# Fitting a nanobody to an acidic, partly nonpolar helical surface

The site on this bacterial PIN domain-containing protein mixes aliphatic side chains, small polar groups and several carboxylates, mostly on helices. A binder must cover the nonpolar surface without paying too much to strip water from the charges beside it.

Target: MRVLLDTHILLWTLSDDPKLSGKARKLIESATEIYISTASFWEMAIKVGLGKLNVDLEGIRDSCLESGFIELPVTFEHAIAVKDLEHHHRDPFDRLIVATTMTEPMKLLTADPMVAKYTSLAILV

Starting nanobody: QLQLVESGGGLVQAGGSMRLSCAASRNIRGYTIGWHRQAPGKQRELVAKIDAFGTNYADSVKGRFTISRDNTKNTVYLQMNSLKVEDTAVYYCAAKEVIKPWGYWGQGTQVTVSS

Predicted structure:
Amino acid sequence: MRVLLDTHILLWTLSDDPKLSGKARKLIESATEIYISTASFWEMAIKVGLGKLNVDLEGIRDSCLESGFIELPVTFEHAIAVKDLEHHHRDPFDRLIVATTMTEPMKLLTADPMVAKYTSLAILV
Amino acid sequence: QLQLVESGGGLVQAGGSMRLSCAASRNIRGYTIGWHRQAPGKQRELVAKIDAFGTNYADSVKGRFTISRDNTKNTVYLQMNSLKVEDTAVYYCAAKEVIKPWGYWGQGTQVTVSS
């Protein structure tokens, strides 16, 4: 099963955060391929620059690579698909990740019920 | 294959200081690196770790030990201050990928704290 992690799931996975559910841990352990969108790194970079996230982003990138996670670059098709999404919320990074999920397609792991409203490809964990 | 080599151990008087080094054979920025210790007759215990999110310490060493990393040298350090006799142990540098158990171990360096 090809799985995309949203930004929070990625960070909780890499930090071994108790917020990461047992369901999420099991799905991550069993996934054939785990993808990370470059949009998540853009979001994290903004938060680091604002002082809202305190992490070594190059360390996060290297942790992804050493864990066998696969970079998923943002494409024209990912970005264009955002125009067709319903308006459940306003977060541009979440909306791009949802659009990415639907255009690939692949499963998306999220802890956000609002993100899960967009598509049955989202797995609420 | 990641290889780890500890150095800097030896004999030190109680109240003294010592710095351990752990040289890695390749880039370690994406790993969790930890110092474990094992005293005679006791189980191995994690005393300090460092990863992309920061540092963590065992309660028994907080305020006395500091873990740090030099990514340009692929080296991790353990600065040990205010040493006590109970700090006497073999100290091991270890590494893990974040989602896996500790899988890479050095051979260890002896630290002996005399009263």
């Amino acid at each position: 099963m090809r799985v995309l992690l949203d930004t929070h799931i990625l960070l909780w996975t890499l930090s071994d955060d108790p917020k990461l559910s047992g369901k999420a841990r099991k799905l991550i352990e069993s996934a054939t391929e785990i993808y990370i969108s470059t949009a998540s790194f853009w979001e994290m970079a903004i938060k680091v620059g604002l002082g809202k996230l305190n992490v070594d982003l190059e360390g996060i990138r290297d942790s992804c690579l050493e864990s066998g996670f696969i970079e998923l670059p943002v494409t024209f098709e990912h970005a264009i698909a955002v125009k067709d999404l319903e308006h459940h919320h306003r977060d541009p990074f979440d909306r791009l990740i949802v659009a990415t999920t639907m255009t690939e397609p692949m499963k998306l792991l999220t802890a956000d019920p609002m993100v899960a409203k967009y598509t049955s490809l989202a797995i609420l964990v | 294959q990641l290889q780890l080599v500890e150095s800097g151990g030896g004999l030190v008087q109680a109240g003294g200081s010592m710095r351990l080094s752990c040289a890695a054979s390749r880039n370690i920025r994406g790993y969790t690196i930890g110092w474990h210790r094992q005293a005679p007759g006791k189980q191995r215990e994690l005393v300090a770790k460092i990863d992309a999110f920061g540092t963590n310490y065992a309660d028994s060493v907080k305020g006395r030990f500091t873990i740090s990393r030099d990514n340009t040298k692929n080296t991790v350090y353990l600065q040990m201050n205010s040493l006590k006799v109970e700090d006497t142990a073999v100290y091991y540098c270890a590494a893990k990928e974040v989602i896996k158990p500790w899988g890479y171990w050095g051979q260890g360096t002896q630290v002996t704290v005399s009263s």

Every structure and binding outcome here is predicted, not measured. Numbering is sequential along each chain and follows no antibody scheme. All mutations are in the binder, and the starting nanobody is the first running best.

## 1. G30→L

G30, in CDR1, hydrogen-bonds through its backbone to target S63. Benchmarked against the running best, the leucine variant ranks far lower for predicted binding. No reliable pose emerges, possibly because a bulky side chain cannot fit so close to the target helix.

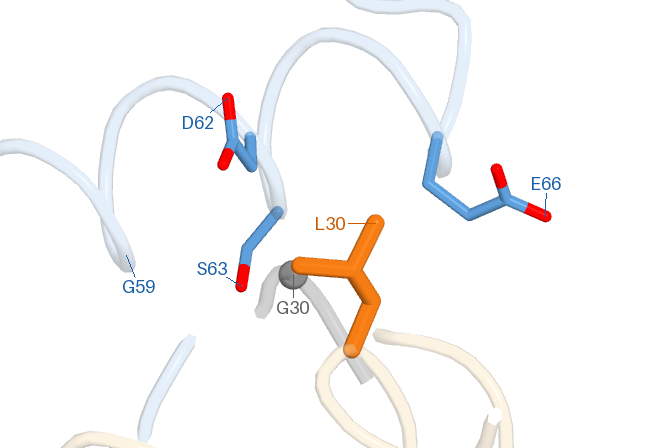
G30→L near target G59, D62, S63 and E66, with the old side chain gray, the new one orange and target residues blue. The close-ups each come from a single predicted structure, whose polar contacts are dashed; the text goes by what most predictions agree on, which may be fewer bonds.

## 2. A52→F and E97→K

A52, in CDR2, rests on target G59 and I60 and shares a backbone hydrogen bond with target D56. E97, in CDR3, lies near the like-charged target E66. With both mutations, predicted binding stays put, and neither is kept.

F52 adds target L14 and S63 to its contacts, K97 hydrogen-bonds to the target E66 backbone, and binder F53 leaves target I60. Gains and losses may cancel.

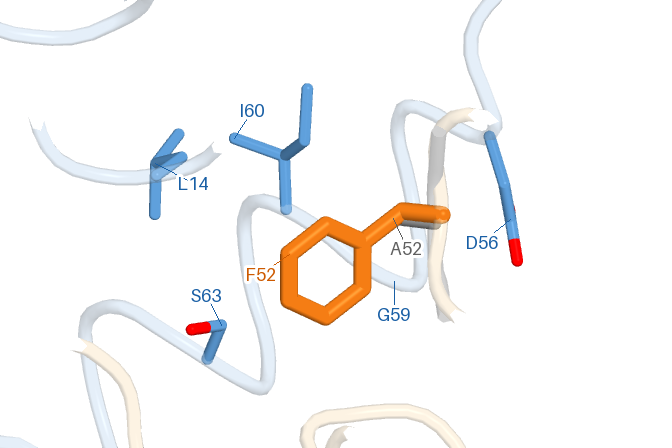
A52→F with target L14, D56, G59, I60 and S63.

## 3. F53→Y

F53, in CDR2, lies against target L11, L14, S15, V55 and I60. On this prediction, tyrosine would make binding far weaker. The complex cannot be modelled with confidence; the added hydroxyl may lack room or a partner in this largely nonpolar patch.

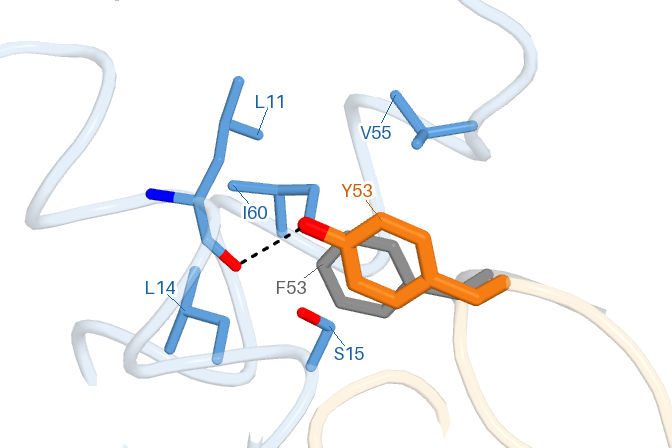
F53→Y with target L11, L14, S15, V55 and I60.

## 4. F53→L

Leucine replaces the same ring on the same patch. Against the running best, this design ranks lower for predicted binding.

L53 keeps the ring's partners except target L14. Elsewhere, binder K49 bonds to the target S15 backbone and binder I99 meets target E29, while binder N27 releases target D62. The cost may lie in this wider rearrangement.

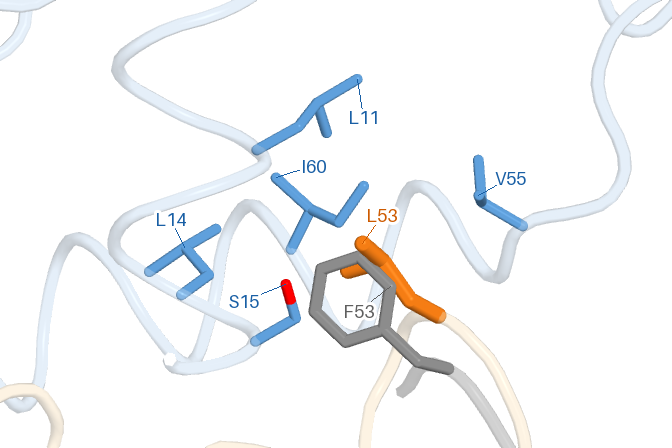
F53→L with target L11, L14, S15, V55 and I60.

## 5. G30→T

Threonine puts a branched, polar side chain where glycine's backbone bonds to target S63. Predicted binding goes down sharply, and no dependable pose is found. Since polar and nonpolar replacements fare alike, size is the likelier obstacle.

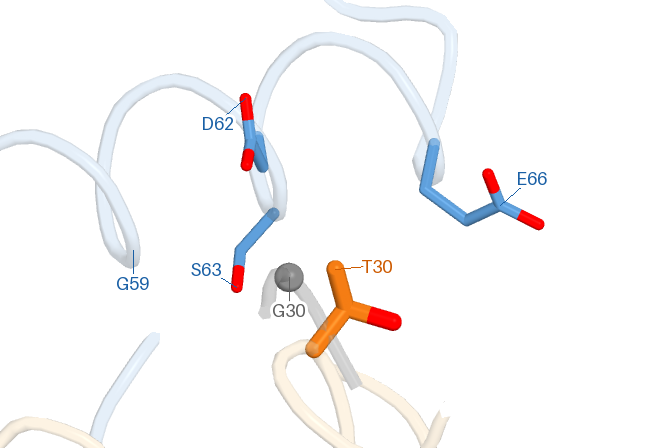
G30→T with target G59, D62, S63 and E66.

## 6. P101→S

P101, in CDR3, has no persistent contact with the target. On this prediction, serine would leave binding essentially no different. It finds no steady partner either, which probably explains the indifference, and proline stays.

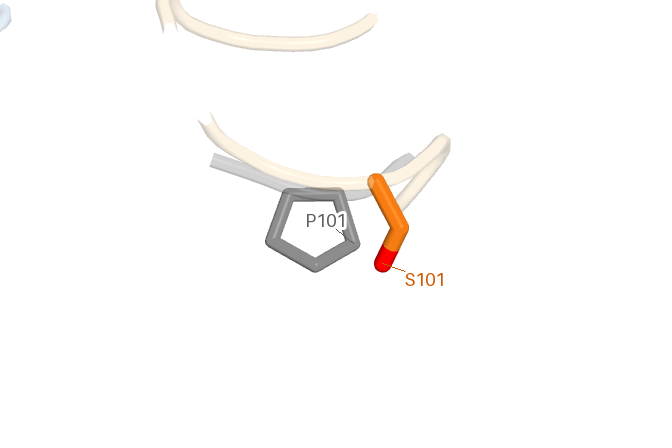
P101→S, with no target residue near enough to draw.

## 7. N27→F and Y31→L

In CDR1, N27 hydrogen-bonds to target D62, while Y31 both bonds to and rests on target E66. The double mutant ranks about level with the running best for predicted binding and is set aside.

F27 only grazes target D62 and E66, and L31 still leans on the latter. The two hydrogen bonds appear dispensable, perhaps because water serves those carboxylates equally well.

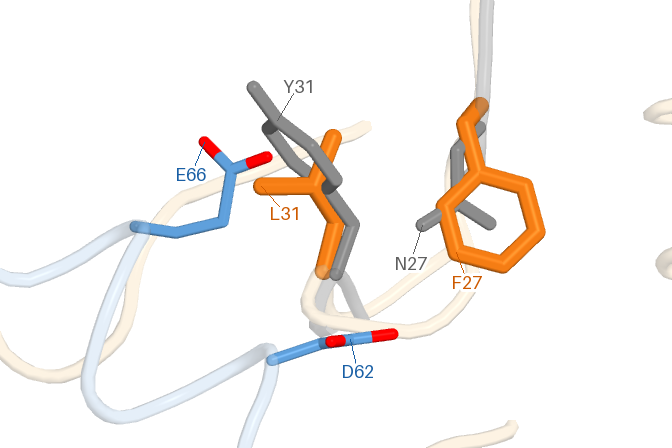
N27→F and Y31→L with target D62 and E66.

## 8. I28→V and F53→V

Binder I28, in CDR1, makes no lasting target contact, whereas F53 covers the nonpolar patch around target L11 and L14. Predicted binding goes up, and this design becomes the running best.

V28 also lacks a steady partner, and V53 touches only target S15. Binder D51 now packs against that serine and binder K49 bonds to its backbone. In CDR1, R26 and Y31 lose polar links to target E66, as does N27 to target D62. These contacts do not explain the gain, and neither mutation can be credited alone.

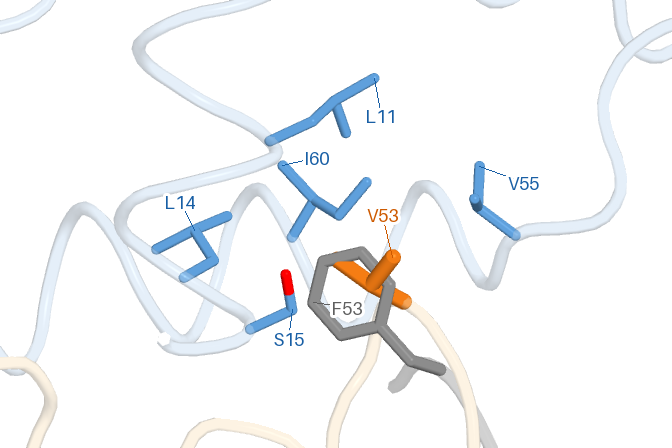
F53→V with target L11, L14, S15, V55 and I60.

## 9. D51→T and A52→N

In CDR2, D51 touches target S15, while A52 sits on target G59 and I60 and bonds to the target D56 backbone. On this prediction, the pair would make binding weaker, so it is dropped.

T51 reaches target L14 as well as S15. N52 hydrogen-bonds to target S63 and the G59 backbone, giving up D56 and I60. Binder G30 loses its bond to target S63, binder R29 shifts a salt bridge from target E58 to D62, and binder K49 gains the target D16 backbone. The new bonds may not repay the lost backbone ones.

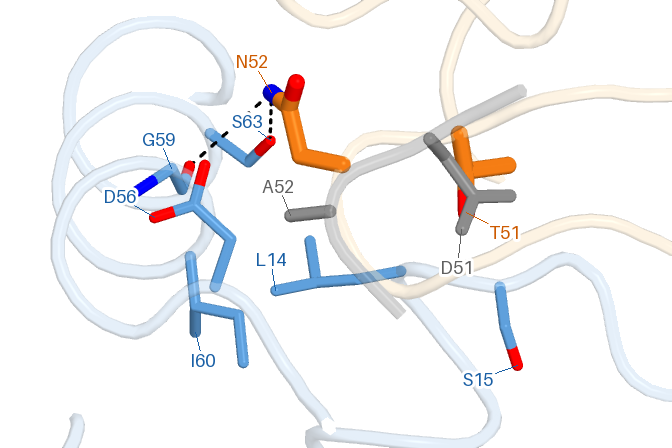
D51→T and A52→N with target L14, S15, D56, G59, I60 and S63.

## 10. V98→G

V98, in CDR3, presses against target T13 and L14. Benchmarked against the running best, the glycine variant ranks higher for predicted binding and takes its place.

G98 merely brushes target S63, E66 and S67, so direct contact does not account for the result. Glycine may let the loop adopt a shape that β-branched valine resists.

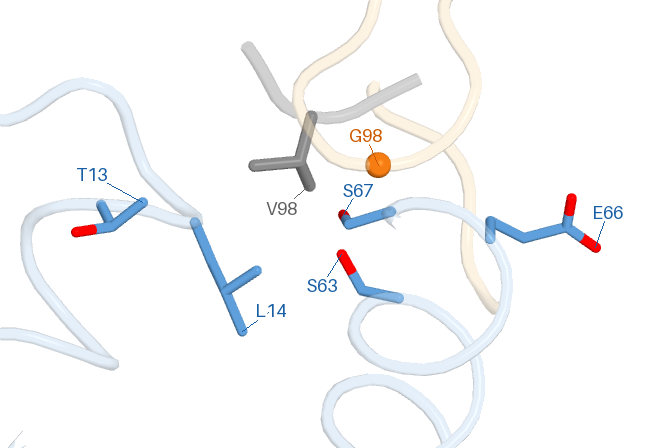
V98→G with target T13, L14, S63, E66 and S67.

## 11. E97→L

E97 holds its carboxylate close to that of target E66. With leucine, predicted binding goes up, and the mutation is carried forward.

L97 packs against target E66, while binder I99 gains a backbone hydrogen bond with target T13 and contact with target R25. Relief of repulsion probably helps. Yet lysine, paired with A52→F, brings no gain in design 2, so packing and loop position may matter too.

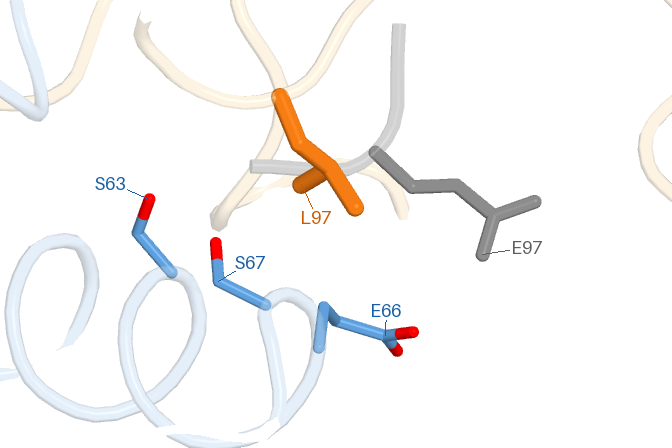
E97→L with target S63, E66 and S67.

## 12. I99→L

I99, in CDR3, nestles among target T13, D16, R25, I28 and E29, with a backbone bond to T13. On this prediction, leucine would make little difference to binding, and isoleucine stays.

L99 gains target L20 but loses target E29 and the backbone bond, while binder V53 reaches target L11. The site seems to accept either isomer.

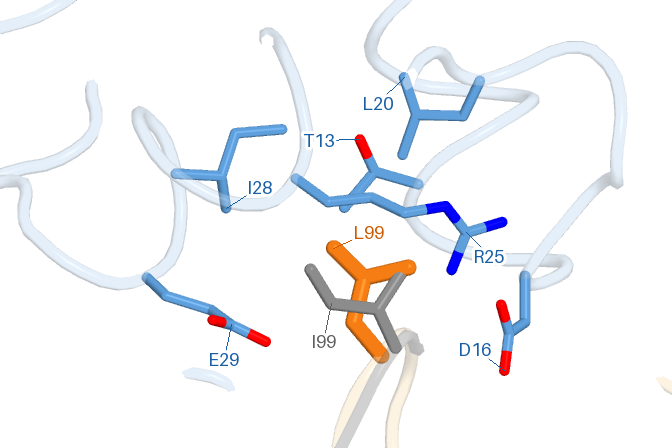
I99→L with target T13, D16, L20, R25, I28 and E29.

## 13. V28→I and N56→D

Neither binder V28 nor binder N56, in CDR2, consistently touches the target. This design ranks about equal to the running best for predicted binding and is not adopted. The new residues also lack steady contacts, a likely reason that they matter so little.

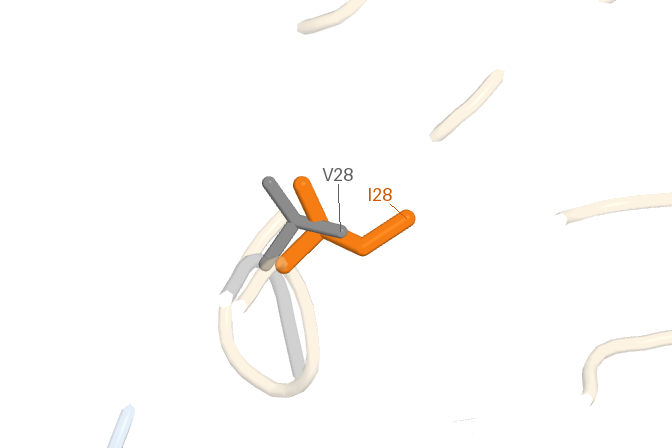
V28→I, with no target residue near enough to draw.

## 14. D51→N

D51 rests on target S15, and asparagine offers a similar shape without the charge. Predicted binding stays put, so aspartate remains. N51 makes the same contact, suggesting that the charge contributes little.

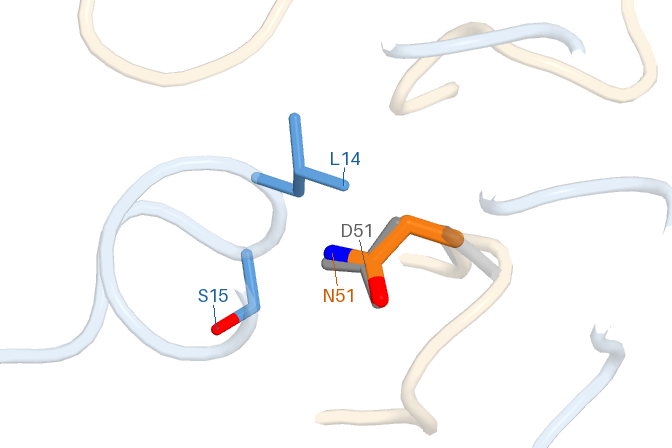
D51→N with target L14 and S15.

## 15. G30→A

Alanine adds a methyl group where the G30 backbone bonds to target S63. On this prediction, binding would be much the same, and glycine is retained.

A30 preserves the bond and touches target D62. Binder N27 also bonds to target D62, binder V53 meets target L11, and binder R69 forms a salt bridge with target D56, all without net benefit. There is apparently room for a methyl, though threonine and leucine seem too large in the starting design.

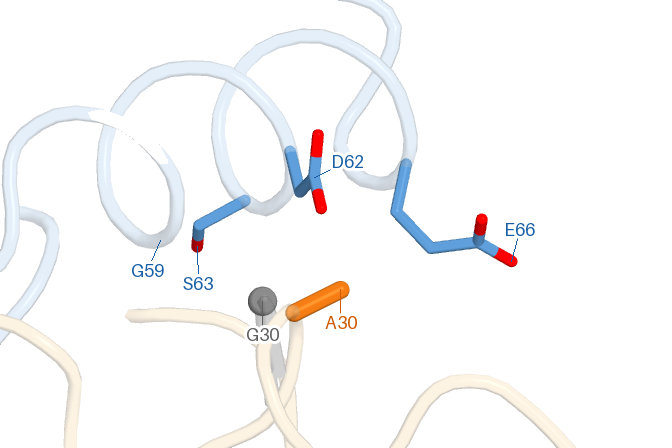
G30→A with target G59, D62, S63 and E66.

## 16. R29→S and L97→E

R29, in CDR1, forms salt bridges with target D56 and E58 and lies along target E58 and G59. L97 rests on target E66. Against the running best, the pair ranks lower for predicted binding and is discarded.

S29 touches and hydrogen-bonds to target D62 instead, E97 again brings like charge to target E66, and binder I99 loses its backbone bond to target T13. Design 11 suggests that glutamate bears some of the cost; the share due to losing arginine is unresolved.

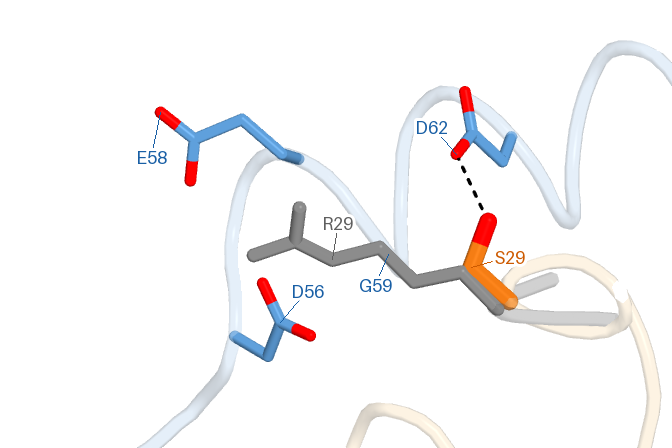
R29→S with target D56, E58, G59 and D62.

## 17. V53→F

V53 contacts only target S15. With phenylalanine restored, predicted binding holds about steady, and valine stays.

The ring again covers target L11, L14, S15, V55 and I60, but binder K49 and D51 lose target S15, and binder A52 loses target I60. The two arrangements appear comparable in this background.

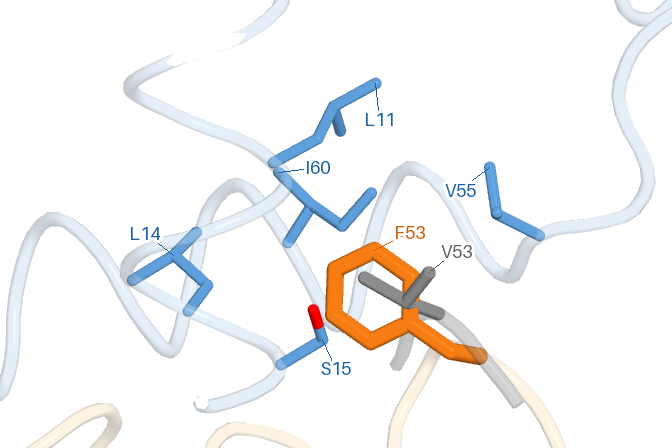
V53→F with target L11, L14, S15, V55 and I60.

## What the target wants

The best overall is design 11, which carries I28→V, F53→V, E97→L and V98→G. Its modelled interface is confident, and its predicted binding ranks far above that of the start.

Final nanobody: QLQLVESGGGLVQAGGSMRLSCAASRNVRGYTIGWHRQAPGKQRELVAKIDAVGTNYADSVKGRFTISRDNTKNTVYLQMNSLKVEDTAVYYCAAKLGIKPWGYWGQGTQVTVSS

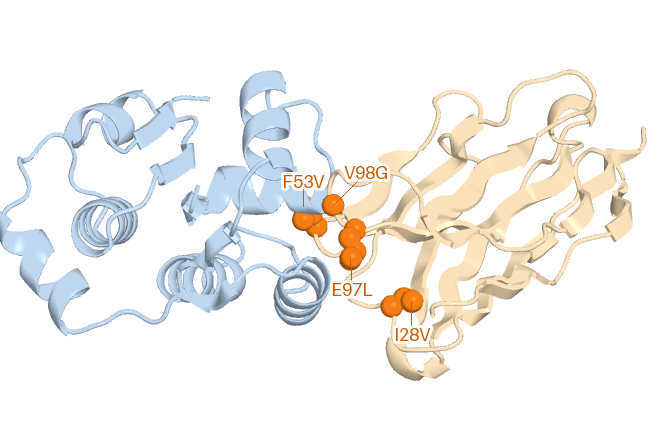
The final complex, with the target pale blue, the binder pale orange and side chains that differ from the start as orange spheres.

The predictions favor a binder that meets the target's acids with basic or neutral groups. In the final model, binder R26 pairs with target E66, R29 with target D56 and E58, and K96 with target D16, although none is mutated alone. Backbone hydrogen bonds join binder G30, A52 and I99 to target S63, D56 and T13, respectively.

On the binder, they favor glycine or alanine at 30, valine or phenylalanine at 53, leucine at 97, glycine at 98, and isoleucine or leucine at 99. They disfavor leucine or threonine at 30, tyrosine or leucine at 53, T51 together with N52, and glutamate at 97 beside target E66. Extra contacts alone are a poor guide to predicted binding, and room for the loops to settle appears to matter more.